The starting design is a nanobody modelled against the urease beta subunit, with its binding loops resting on a patch of target loops bordered by strands and helices.

Target sequence: MTVGAYYLYGDEPIEINAGRAKASVTVSNTGDRAIQVGSHYHFFEANRALDFDRNATLGKHLDIPAGTSVRFEPGATREVELTAYAGHQRLVGFSNLTDGGITAEDTRTRALARAVERGFKGARKEGEN

Starting nanobody sequence: QVQLVESGGGLVQPGGSLRLSCAASGFTFDDYAMNWVRQPPGKGLEWVSGIEFLVPIPTYADSVEGRFTIIRDNDKKMVYLQMTSLKTEDTAVYYCAREKPGVQFYGPSGLTVEGQGTQVTVSS

Residues are numbered sequentially along each chain, without an antibody scheme. The binder's Leu54 sits between the target's Phe44–Glu45 loop and the helix carrying Arg114, while the binder's Gly102 and Gln104 hydrogen-bond to the backbone of the target strand around Gln36. All structures and effects described here are computational predictions, evaluated at the interface, rather than measurements. Each design is made from, and compared with, the best so far, called the baseline.

The first design carries Gln104Ser. Besides pairing with the strand, the glutamine packs against the target's Tyr41, Ala46 and Asn47, and hydrogen-bonds to Tyr41 and the backbone of Glu45 and Asn47. Predicted binding is weaker. No reliable pose emerges, but serine is probably too short to reach these partners.

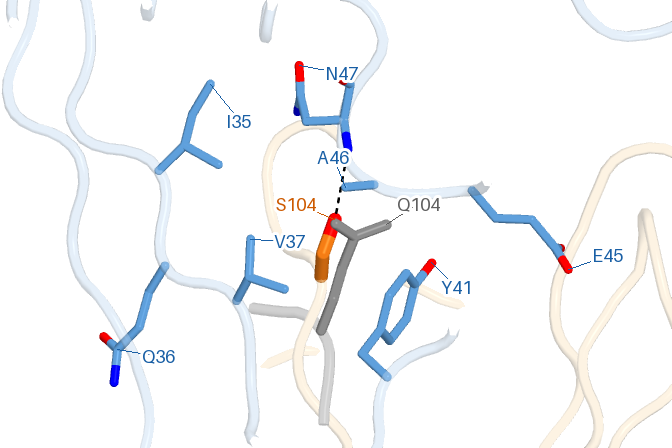
Gln104Ser, with the old side chain gray, the new one orange, and target residues including Tyr41 and Asn47 blue. Only one of the repeated predictions is pictured each time, with dashes for its possible hydrogen bonds; the text follows the consensus of the predictions, so the two can differ.

Gln104Phe offers the same site an aromatic ring. This substitution is expected to hurt. The binder's placement is uncertain, though a phenyl ring cannot replace the amide's hydrogen bonds.

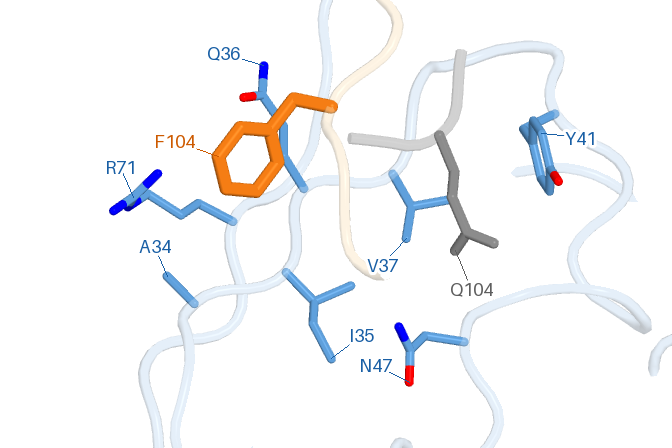
Gln104Phe laid onto the baseline pose, near the target's Ile35, Tyr41 and Asn47.

Gln104Leu puts a nonpolar side chain of roughly glutamine's size beside the target's Tyr41. It is predicted to be harmful. The model settles on no dependable pose, and the result suggests that filling the space is not enough.

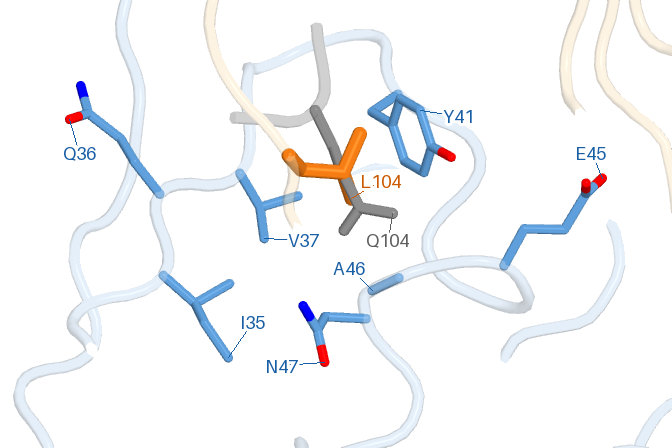
Gln104Leu beside the target's Tyr41, Ala46 and Asn47.

Leu54Tyr alters the residue nestled among the target's Phe44, Glu45, Arg114, Ala115, Arg118 and Phe120. The change is expected to reduce affinity. Its contacts cannot be assigned with confidence, but the pocket may be too tight for a long, rigid ring.

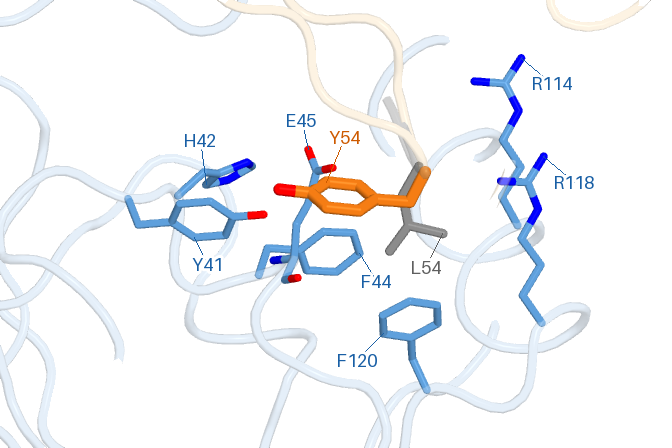
Leu54Tyr laid onto the baseline pose, among the target's Phe44, Arg114 and Phe120.

The next design combines Pro58Glu and Tyr106Arg. The proline only grazes the target's Ala5, while the tyrosine lies against its His40 and Tyr41. Predicted binding is stronger, and both substitutions enter the baseline. Glu58 merely brushes the target's Tyr6, and Arg106 its Tyr41, so the contacts neither explain the gain nor show which substitution supplies it.

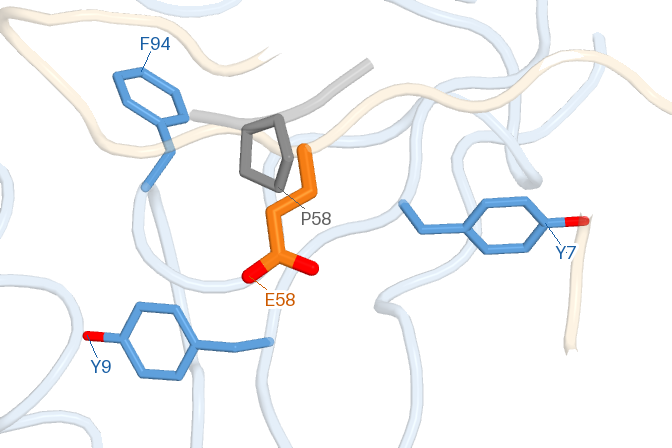
Pro58Glu with the target's Tyr7, Tyr9 and Phe94.

Ile57Lys is then paired with Gln104Ser. In this baseline the isoleucine rests on the target's His42 and Leu91, and the glutamine still bridges its Tyr41 and Asn47. The pair is expected to hurt greatly, and yields no trustworthy pose. Serine is already unfavorable alone; a charge in place of the isoleucine's packing may add to the cost.

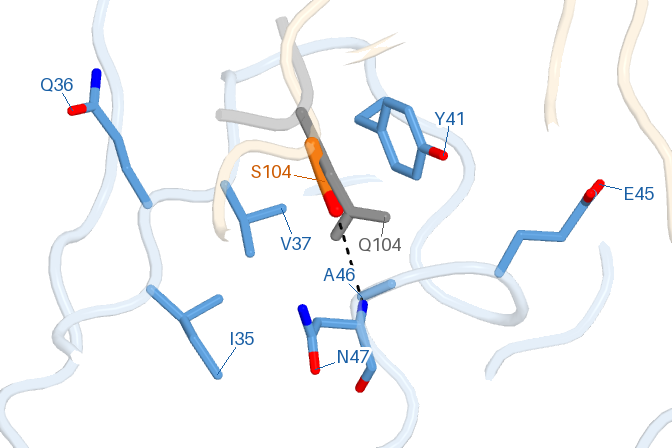
Gln104Ser in the paired design, near the target's Gln36, Tyr41 and Asn47.

Glu52Asn replaces an acidic residue that packs against the target's His42 and Glu45, close to the latter's negative charge. The substitution is predicted to be helpful and is carried forward. Asn52 packs against Glu45 and hydrogen-bonds to it. Relief of charge repulsion is the likely benefit.

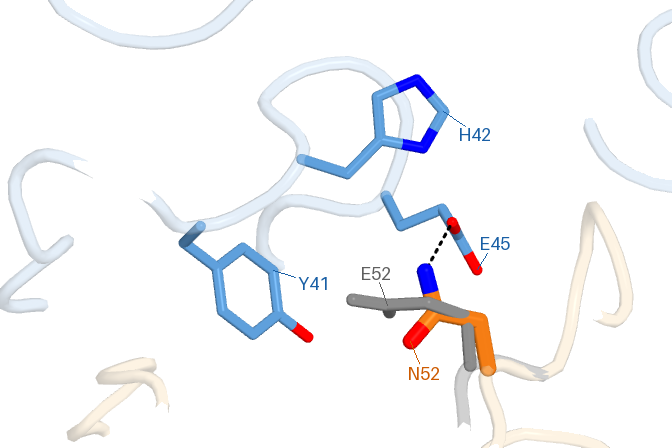
Glu52Asn beside the target's Tyr41, His42 and Glu45.

Gln104Tyr exchanges the amide that bonds to the target's Tyr41 and Asn47 for a phenol. Affinity is expected to fall. In a shifted pose, tyrosine keeps the strand pairing, packs against the target's Ile35, Val37, Tyr41 and Asn47, and hydrogen-bonds to Asn47. The bonds to Tyr41 and the Asn47 backbone are gone, and the new contacts apparently do not compensate.

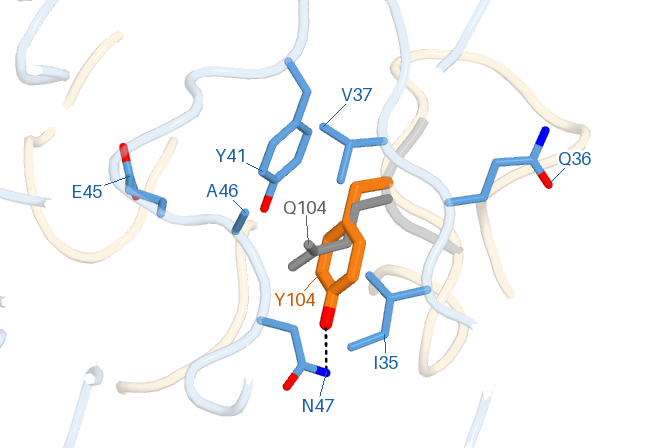
Gln104Tyr among the target's Ile35, Val37, Tyr41 and Asn47.

Gln104Phe, now made in the current baseline, removes the same amide from between the target's Tyr41 and Asn47. It is again predicted to be harmful. The binder shifts, leaving the ring only skimming the target's His40 and Tyr41. The binder's Glu99 loses its hold on Tyr41, and its Gly102 switches from the target's Gln36 to Gly38, suggesting that glutamine keeps the loop in register.

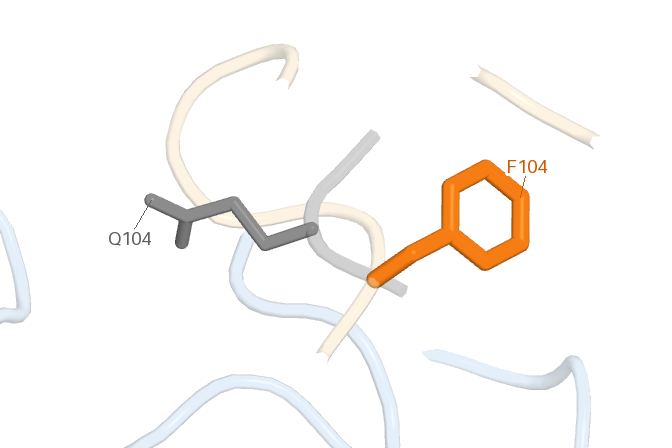
Gln104Phe, with the baseline binder laid onto the new pose.

Asp31Ser removes a carboxylate that forms salt bridges with the target's Arg48 and Arg118. The change is predicted to be harmless, but brings no gain, so the baseline stands. Serine hardly reaches either arginine. As the pose shifts, the binder's Glu58 gains a salt bridge to the target's Arg90, which may offset the loss.

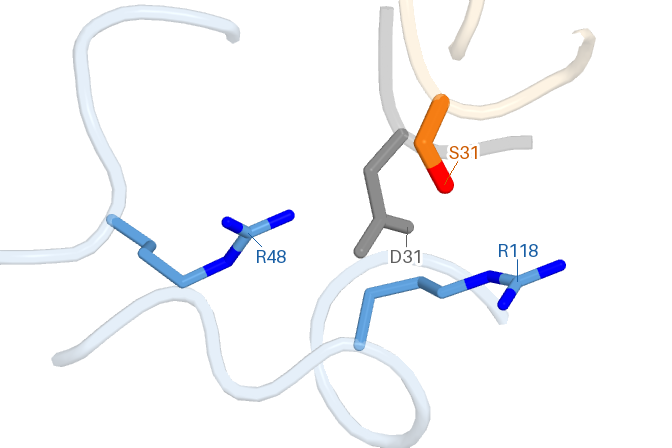
Asp31Ser with the target's Arg48 and Arg118.

Gln104Asp places a shorter, charged side chain where glutamine meets the target's Tyr41, Ala46 and Asn47. Predicted binding is far weaker. No credible pose is available, but aspartate cannot donate hydrogen bonds as an amide does, and the target's nearby Glu45 may repel it.

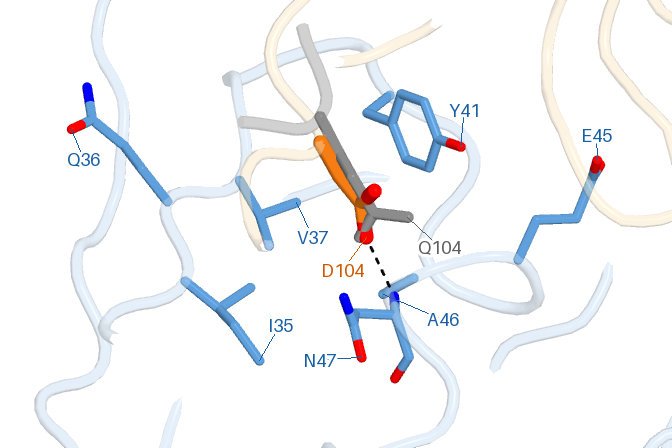
Gln104Asp near the target's Tyr41, Glu45 and Asn47.

Glu58Pro restores the original residue where glutamate now makes a backbone hydrogen bond with the target's Val92. Expected affinity is about the same, and Glu58 stays. Proline packs against Val92 in a shifted pose. This reversal points to Tyr106Arg as the source of the earlier paired gain, although position 52 has changed in between.

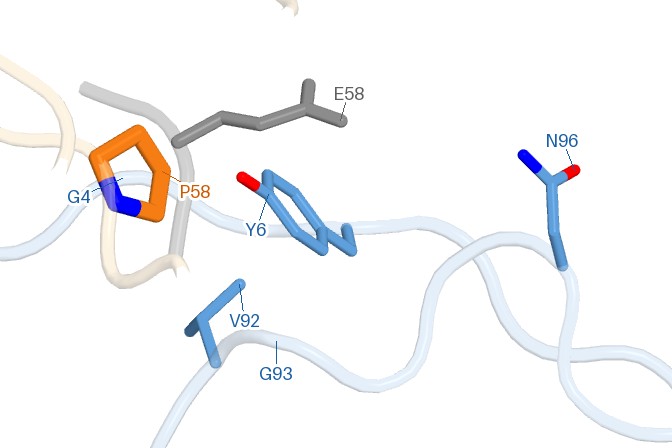
Glu58Pro near the target's Tyr6, Val92 and Gly93.

Glu58Ser puts a small polar residue at that same contact with the target's Val92. It is predicted to be neutral and is not kept. The pose moves, serine lightly touches the target's Ala5, Tyr6 and Val92, and the binder's Pro56 gains packing against the target's Phe94. Position 58 appears tolerant of quite different side chains.

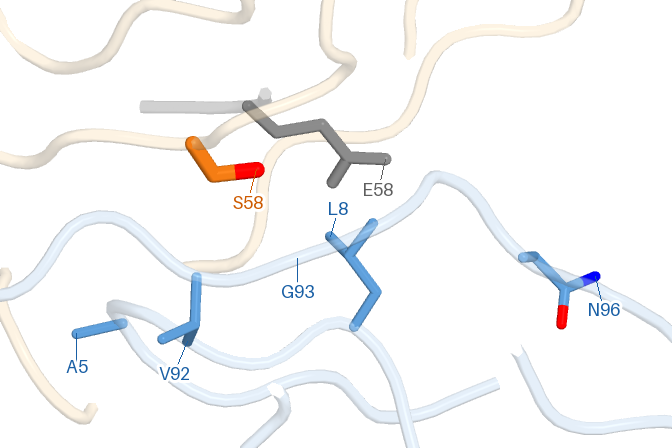
Glu58Ser near the target's Ala5, Leu8 and Val92.

Val55Leu lengthens a residue in only glancing contact with the target's His42, Glu45, Leu58 and Ala111. Predicted binding is essentially unchanged, so valine remains. Leucine packs against the target's Tyr6, Tyr7, Thr107 and Ala111, but the binder also shifts, perhaps cancelling the benefit.

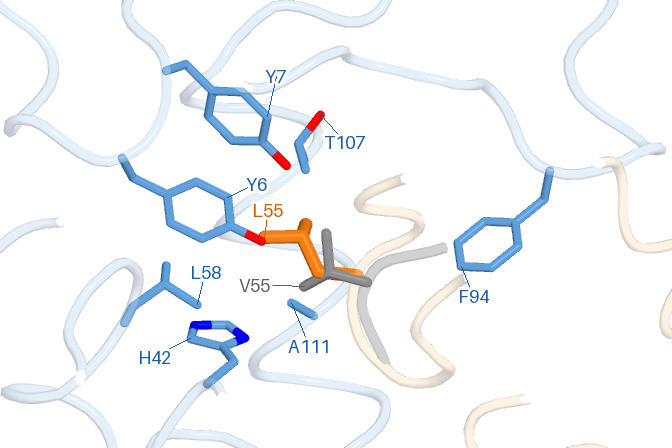
Val55Leu among the target's Tyr6, Tyr7, Thr107 and Ala111.

Gly102Tyr adds a large side chain to a residue whose contact is a backbone hydrogen bond with the target's Gln36. This substitution is expected to enhance affinity and joins the baseline. Tyrosine keeps that bond and lies against the target's Arg33 and Ile35, while the backbone of the binder's Pro101 gains a hydrogen bond to the target's Asn47. The ring probably helps by covering more surface without disturbing the strand pairing.

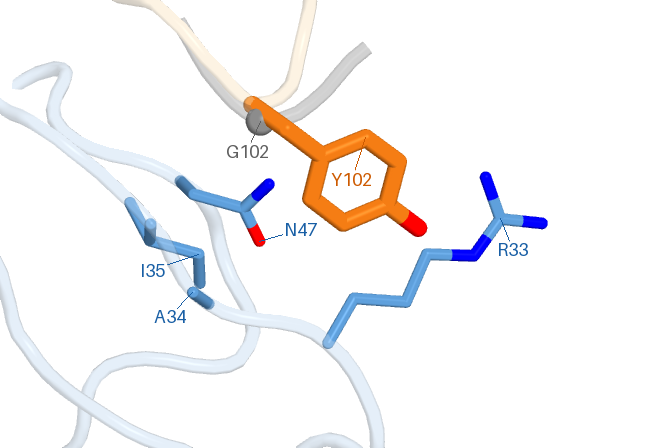
Gly102Tyr beside the target's Arg33, Ile35 and Asn47.

Asn52Gly removes the side chain that packs against and hydrogen-bonds to the target's Glu45. It is expected to help, and is retained. Glycine scarcely contacts Glu45, but the binder's Val55 now bonds to that glutamate through its backbone and packs against the target's Ala111. The binder's Asp30 loses a salt bridge to the target's Arg118. The freed space or added flexibility may let the loop settle more closely, outweighing the lost contacts.

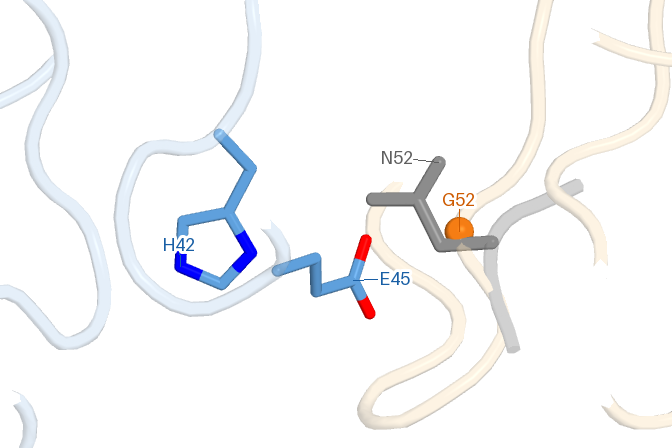
Asn52Gly with the target's His42 and Glu45.

The best design overall carries Glu52Gly, Pro58Glu, Gly102Tyr and Tyr106Arg. Its predicted binding is far stronger than that of the starting nanobody, and its interface is modelled with confidence.

Final sequence: QVQLVESGGGLVQPGGSLRLSCAASGFTFDDYAMNWVRQPPGKGLEWVSGIGFLVPIETYADSVEGRFTIIRDNDKKMVYLQMTSLKTEDTAVYYCAREKPYVQFRGPSGLTVEGQGTQVTVSS

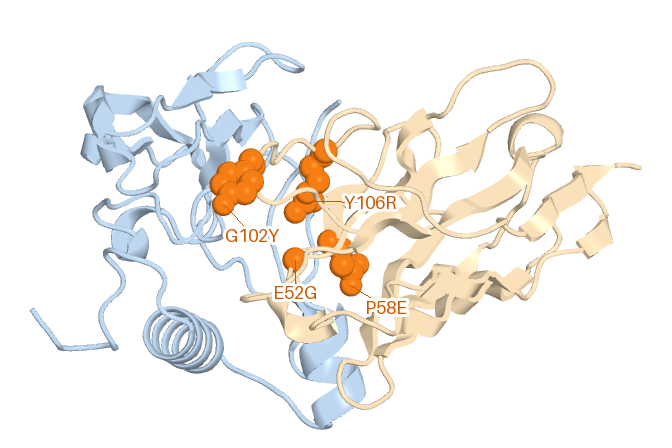
The whole final complex, with the target pale blue, the binder pale orange, and side chains that differ from the start as orange spheres.

For this target, the predictions favor a binder anchored by Gln104 and Leu54. Glutamine seems to have the reach and the neutral amide needed between the target's Tyr41 and Asn47, and every replacement tried, whether small, nonpolar, aromatic or acidic, fares worse. Leucine suits the pocket by the target's Phe44 and Phe120 better than tyrosine does.

Around these anchors, the predictions favor tyrosine at binder position 102 to cover the target's Arg33 and Ile35, and a small uncharged residue at 52, with glycine the best tried. Keeping isoleucine at 57 and choosing arginine at 106 have less direct support, while positions 31, 55 and 58 tolerate the substitutions tested. The features to avoid are negative charge near the target's Glu45, aromatic bulk at binder position 54, and loss of the amide at 104.